The target is a bacterial phosphoesterase, possibly a single domain of the full protein.

Target sequence: MKIGVMSDTHLAHVSDELKTIVEEVFRDTDLILHAGDIVSGRVLSYLESAGVIAVCGNMDYPDVSETLPLKRTLTAGDFKIGLTHGYGSPHGLAQRLRPAFGQIDCLIFGHSHQAMNRQEGSTLYFNPGTALGSVRGRGHSVGLLRLTDRIQGEIIELRSE

Starting nanobody, numbered sequentially along the chain: QVQLVETGGGSVQAGDSLTLSCAASERRIFRYVIGWYRQVPGKEREPVAALIPYDDKTNYADSVEGRFTISRDNAKNTMYLRMSSLKPEDTAVYYCAAKLASSSSDEFDYWGQGTQVTVSS

Here is the predicted structure of the unmutated complex.
Amino acid sequence: MKIGVMSDTHLAHVSDELKTIVEEVFRDTDLILHAGDIVSGRVLSYLESAGVIAVCGNMDYPDVSETLPLKRTLTAGDFKIGLTHGYGSPHGLAQRLRPAFGQIDCLIFGHSHQAMNRQEGSTLYFNPGTALGSVRGRGHSVGLLRLTDRIQGEIIELRSE
Amino acid sequence: QVQLVETGGGSVQAGDSLTLSCAASERRIFRYVIGWYRQVPGKEREPVAALIPYDDKTNYADSVEGRFTISRDNAKNTMYLRMSSLKPEDTAVYYCAAKLASSSSDEFDYWGQGTQVTVSS
């Protein structure tokens, strides 16, 4: 099983870059997850029509934040996956978020705009980074999770054009 | 566009079991909430069962709970409704239905053509 993961797209409108991620980069994925900060309801509607499962983030407009949960726990194969956006400082963010979940094999989050792919004990901590937007000194990235006898993460750097 | 095709309908006696199948054209069926509905002529369609694939949650109508089981086989891209302890009241056209699990709408977007189940006393 393959899971596409993105976060922090920060778009007022559906862009060609977003369509490329969803329709081409994640073409062969079984599921696509969004860790929040979608921003506009127009972009959320596109993501929903494409089968993307999302949580809301701190920058989401009311029409997004009122329709999406703050967190999800999903079962995919034999694994439990926590999905949330995050809050506060990037420092210690993963550890601050962990107590909100029961037993999970992977915690997916965003907010910091910093990619992370780190196994700690029985839990993989995974942040796909910022999929889109103009963050000075940061590249754009998305994530891929491969579910076999374990969960393996990969950060996919996106080319800037 | 998801195409759904029901099979496995037929005539049986009260107390018998029957399994309906729903084949889907979309290979990523686990992205969908799957539902089974039934309709008696002259009445509105009523929900029978639903499956949320990534949460593994199932819902059943009170009239079928304990007798019917919804399931899926992702390798075959097929959903099932196993009906046991059938009653004459279960006689209806059975429809399989799907919607994207990401959808905020409560309405199902894709429907099969239906399969007849007839239960004789």

All structures and outcomes described here are computed predictions, not experimental measurements.

The first trial makes the mutation D55→E in the nanobody's CDR2, and it comes out ahead of the starting design in the prediction. The aspartate only grazes target T73 and L74, while the longer glutamate just reaches target R72. An acid near an arginine may be favorable, but no salt bridge appears, so the contacts do not clearly explain the gain. The E55 design becomes the baseline, the best design so far.

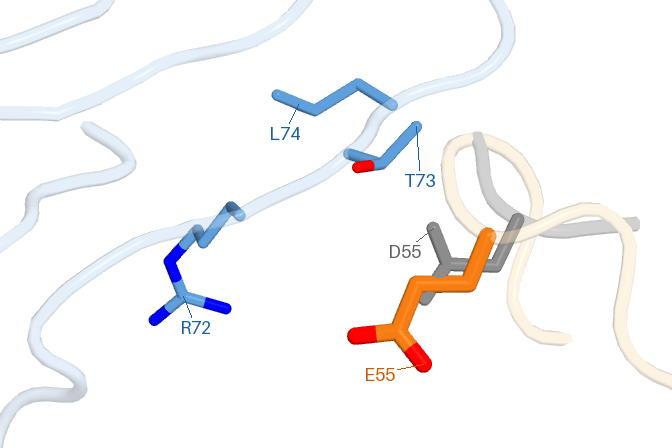
D55→E beside target R72, T73 and L74, with the old side chain in gray, the new one in orange and target residues in blue. In every panel, a dashed line is a polar contact in that particular model; some don't hold up in repeat predictions, and the text doesn't count them.

Trial 2, S102→Y in CDR3, falls far behind the baseline. The serine hydrogen-bonds to the backbone of target E48 and fits against E48 and G51. With tyrosine, the nanobody has no reliable placement on the target. A small hydroxyl side chain can approach a backbone closely, and a ring probably cannot fit the same space.

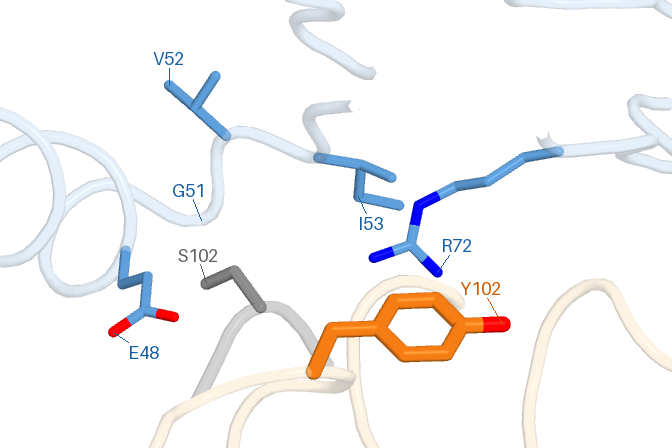
S102→Y with target E48, G51, V52, I53 and R72.

In trial 3, R31→Y in CDR1 comes out far behind. The arginine hydrogen-bonds to the backbone of target T29 and D30, in a loop, and rests against D30. The tyrosine variant yields no dependable model of the complex. Arginine offers backbone carbonyls several donors at the end of a flexible chain, which a rigid phenol is unlikely to imitate.

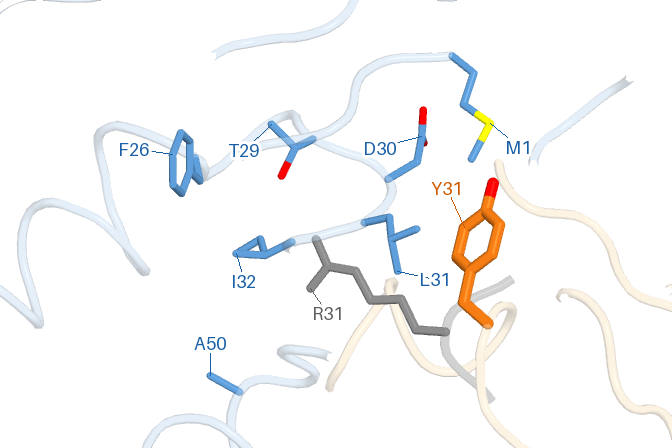
R31→Y with target F26, T29, D30, L31 and I32.

Trial 4 tests L100→F in CDR3, and the prediction puts it far behind. Leucine lies against target S49 and G51, where a helix gives way to a loop. Phenylalanine is also hydrophobic, yet it leaves the binding geometry uncertain, which suggests that size and shape matter on this surface.

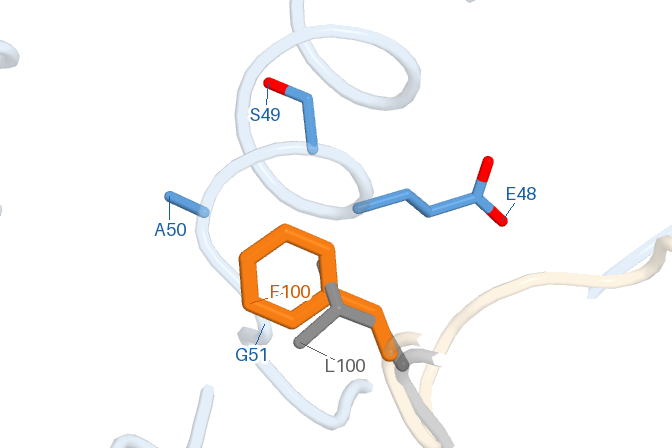
L100→F with target E48, S49, A50 and G51.

R31→F, in trial 5, also lands far behind. Phenylalanine has no side-chain donor to replace the arginine's bonds to the backbone of target T29 and D30, and again no trustworthy complex emerges. Since the ring fares poorly with or without a hydroxyl, this site appears to need arginine's combination of reach and hydrogen bonding.

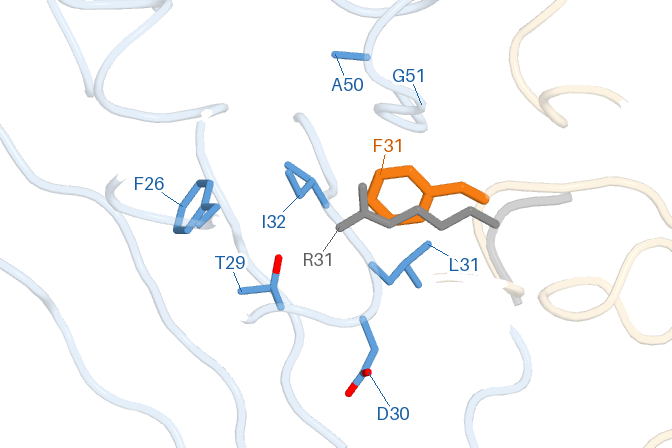
R31→F with target F26, T29, D30, L31 and I32.

Trial 6 combines F30→L/S102→M, in CDR1 and CDR3, and comes out behind. Binder F30 covers target M1, L31 and A76, whereas leucine reaches only M1. Methionine at 102 touches target E48, V52 and I53 but gives up the serine's hydrogen bond. Neighbors shift too: binder R31 trades contact with target D30 for G51, binder R28 picks up D30, and binder L100 leaves G51. Either mutation could be responsible.

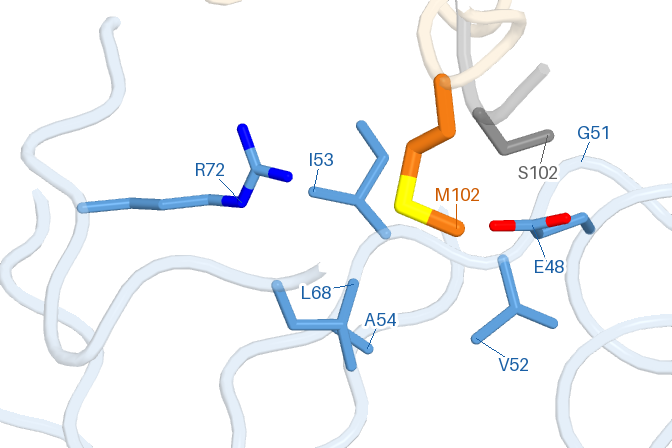
S102→M with target E48, G51, V52 and I53.

With F30→Y, trial 7 comes out about level with the baseline. Tyrosine keeps the contacts with target M1 and L31, loses A76 and adds a hydrogen bond to the backbone of T75. The new bond may simply offset the lost packing and the cost of drawing a hydroxyl out of water. The baseline keeps F30.

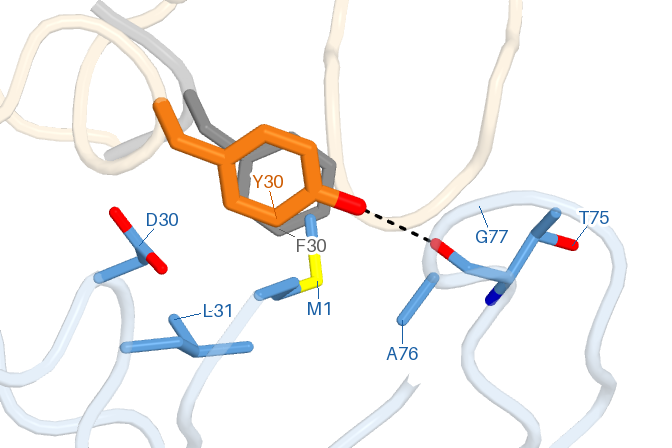
F30→Y with target M1, L31, T75 and A76.

Trial 8, R28→P in CDR1, ends up behind. The arginine hydrogen-bonds to the backbone of target R27 and leans on T29, while proline makes no lasting contact. Binder F30 moves from target L31 and A76 toward D30, and binder L100 loses G51, although binder Y54 gains L31 and binder D56 bonds to T75. Proline restricts the backbone, so it may reshape the loop as well as remove a useful side chain.

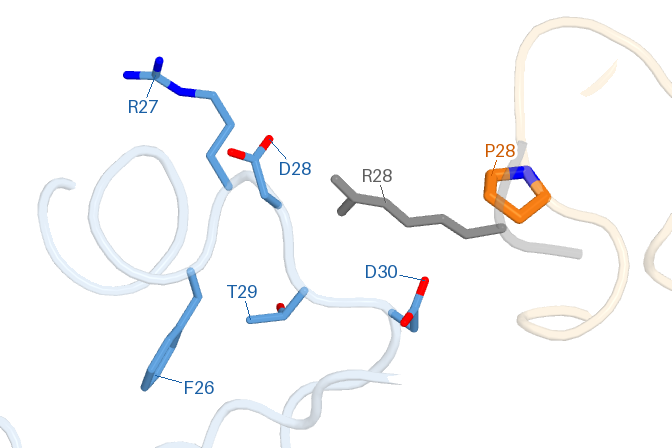
R28→P with target F26, R27, D28, T29 and D30.

Trial 9 pairs F30→M/Y54→F and comes out ahead in the prediction. Methionine in CDR1 still meets target M1 and L31, though not A76. In CDR2, phenylalanine preserves the tyrosine's packing against the strand residues I53 and L74 of the target, along with its main-chain hydrogen bond to T75. A flexible methionine and a ring without a hydroxyl may suit this nonpolar patch, but the contacts show no obvious gain and neither mutation can be credited alone. Both join the baseline.

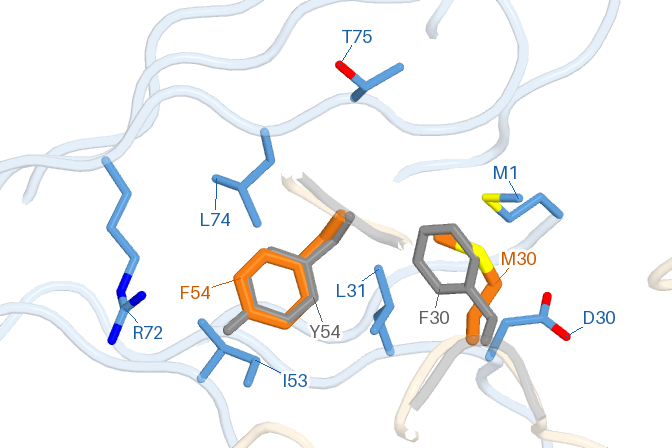
F30→M/Y54→F with target M1, L31, I53, L74 and T75.

S104→R in CDR3 moves trial 10 ahead of the baseline. The serine has no persistent contact with the target. Arginine is long enough to lie against the helical residues E48 and T67 of the target and to form a salt bridge with E48. The added charge pair plausibly outweighs the accompanying loss of binder R28's hydrogen bonds to the backbone of target R27 and T29. R104 is carried forward.

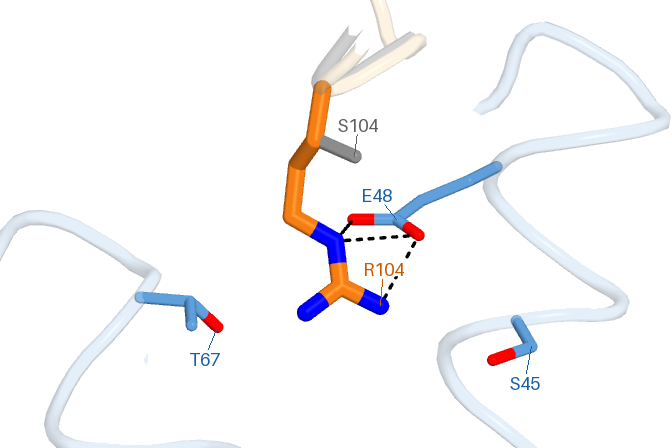
S104→R with target S45, E48 and T67.

In trial 11, F54→W comes out behind. Tryptophan contacts target I53 and L74 just as phenylalanine does, and the main-chain bond to T75 survives. The larger ring may fit less comfortably, but the contacts themselves do not account for the result.

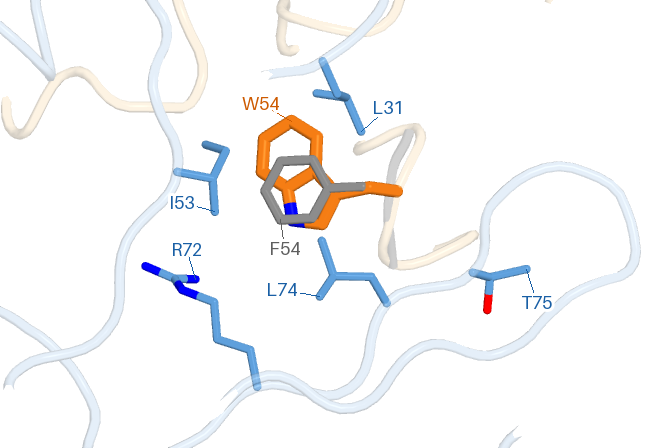
F54→W with target L31, I53, R72, L74 and T75.

The prediction places trial 12, P53→V in CDR2, ahead. Proline and valine both merely brush target T75, so direct contact offers no explanation. Valine favors extended backbone conformations and may help position the neighboring binder F54 against the target strand. V53 enters the baseline.

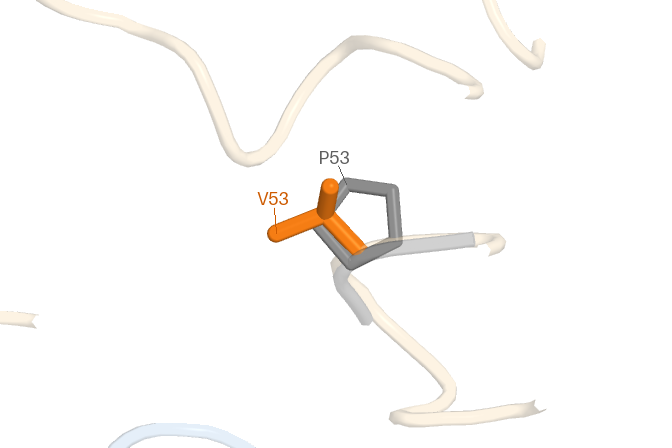
P53→V, with no target residue near enough to be drawn.

Trial 13 introduces S102→N and falls far behind. Asparagine keeps the serine's bond to the backbone of target E48 and its contacts with E48 and G51, and it adds a bond to the backbone of V52 and contact with I53. However, binder R104 no longer lies against E48. The bigger side chain may displace CDR3, a reminder that extra contacts at one position need not improve the whole interface.

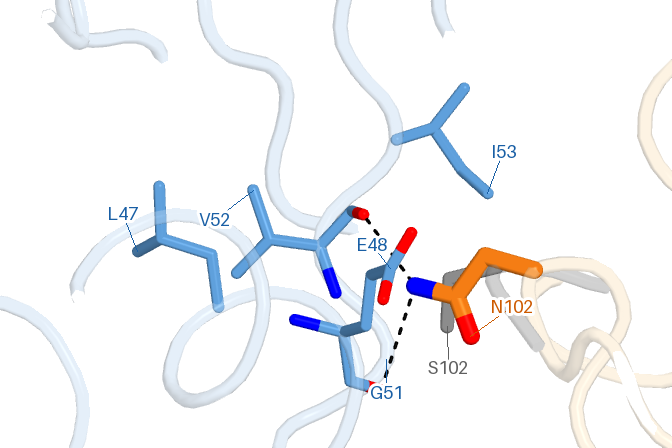
S102→N with target L47, E48, G51, V52 and I53.

R31→N leaves trial 14 behind the baseline. In the current model, the arginine bonds to the backbone of target T29, D30 and A50 and rests on L31 and I32. Asparagine touches only G51. Binder R27 gains a backbone bond and contact with target D28, plus a salt bridge with D30, but these do not make up the difference. Asparagine can donate hydrogen bonds, yet it seems too short to reach the arginine's partners.

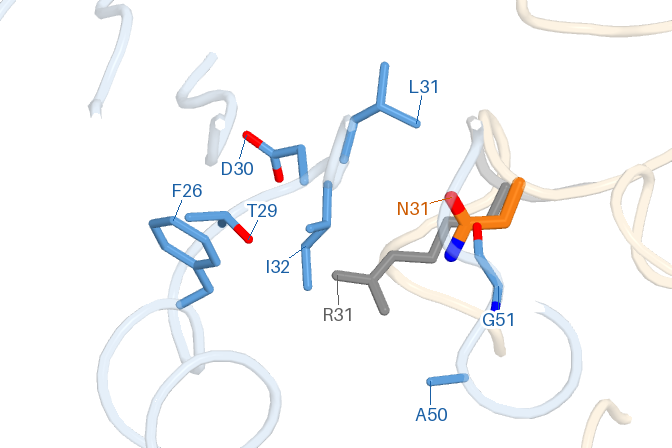
R31→N with target T29, D30, L31, I32, A50 and G51.

Trial 15, F54→L, comes out far behind. Phenylalanine now spans target I53, R72 and L74. Leucine keeps I53 and the main-chain bond to T75, but exchanges R72 and L74 for L31. Binder R31 also loses target I32, while binder R27 gains a salt bridge with D30. Taken with the tryptophan result, this suggests that a single flat ring best matches the strand surface.

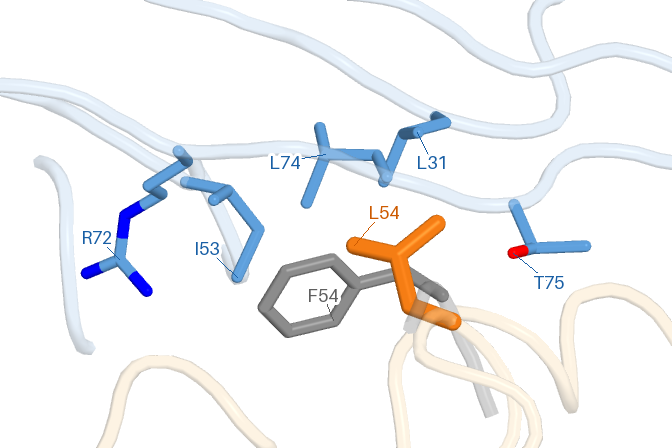
F54→L with target L31, I53, R72, L74 and T75.

In trial 16, S102→R drops far behind. The arginine only skims target E48, giving up the serine's hydrogen bond and close fit. Binder S103 steps in to bond with E48 and touch T67, but binder R104 loses its packing and salt bridge with E48, and binder M30 loses target L31. A positive charge near a glutamate is apparently of little use where there is no room for the side chain.

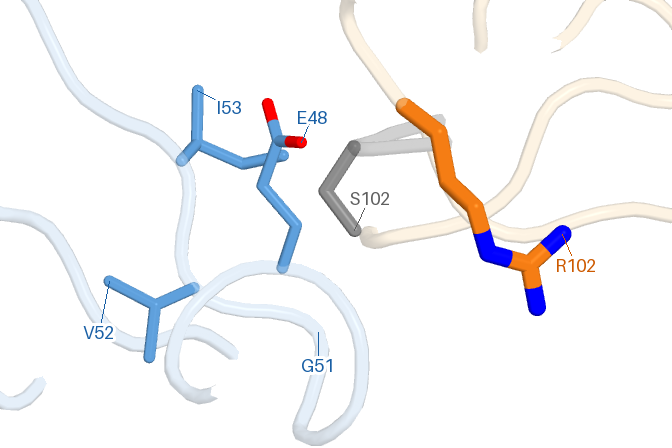
S102→R with target E48, G51, V52 and I53.

Trial 17 makes A101→W/R104→Q in CDR3, and the pair comes out far behind. Tryptophan presses against target I53, which alanine hardly reaches. Glutamine makes no stable contact, forfeiting the arginine's salt bridge with target E48, its packing on E48 and T67, and a hydrogen bond to S45. Binder R31 loses its hold on target T29, D30 and L31, while binder R27 engages D28. Both added bulk and lost charge may contribute.

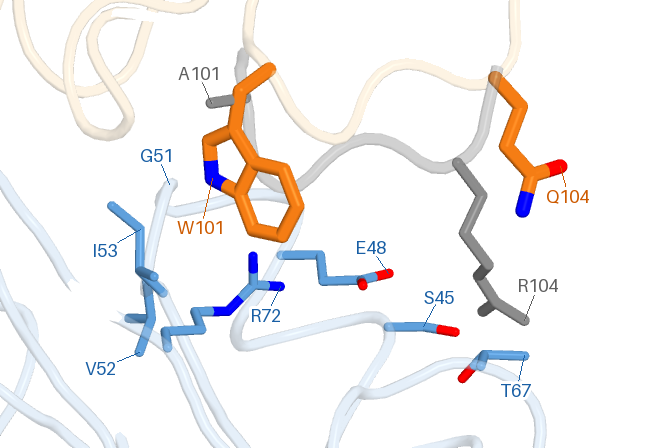
A101→W/R104→Q with target S45, E48, I53 and T67.

A101→F alone, in trial 18, is also far behind in the prediction. The ring gains contact with target I53, and binder R28 gains a bond to the backbone of target R27. Binder R31, however, loses its bond to the backbone of D30 and its contact with L31. Because R31 is disturbed with either ring at 101, bulk here probably pushes the nanobody out of its preferred seating, even with R104 present.

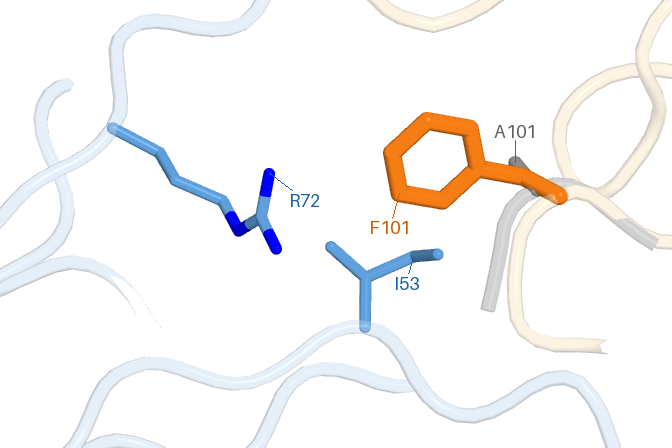
A101→F with target I53 and R72.

The best design overall is the baseline from trial 12, carrying F30→M/P53→V/Y54→F/D55→E/S104→R. It comes out far ahead of the starting nanobody, and its interface is predicted with confidence.

Final sequence: QVQLVETGGGSVQAGDSLTLSCAASERRIMRYVIGWYRQVPGKEREPVAALIVFEDKTNYADSVEGRFTISRDNAKNTMYLRMSSLKPEDTAVYYCAAKLASSRSDEFDYWGQGTQVTVSS

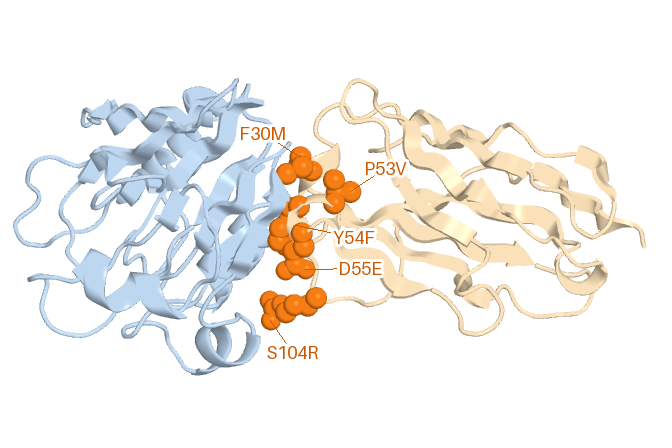
The whole final complex, with the target in pale blue, the nanobody in pale orange and side chains that differ from the start as orange spheres.

For this target, the predictions favor a binder that combines nonpolar packing with hydrogen bonds to exposed backbone. In CDR1, arginine at 31 reaches the backbone of target T29, D30 and A50, supported by arginine at 28 against T29 and D30. Position 30 takes a sizable hydrophobic side chain over target M1, L31 and A76, methionine in the best design. In CDR2, phenylalanine at 54 covers target I53, R72 and L74 while its main chain bonds to T75. Valine at 53 and glutamate at 55 are favored despite little direct contact. In CDR3, the preferred set is leucine at 100 against target S49 and G51, a small alanine at 101, serine at 102 bonding to the backbone of E48, and arginine at 104 pairing with the E48 side chain.

The predictions argue against proline at binder position 28, rings or a short amide at 31, leucine or tryptophan at 54, aromatic bulk at 100 and 101, and larger replacements for serine at 102. They favor reaching for new contacts from the edge of the interface, as R104 does, over enlarging residues that already sit close to the target.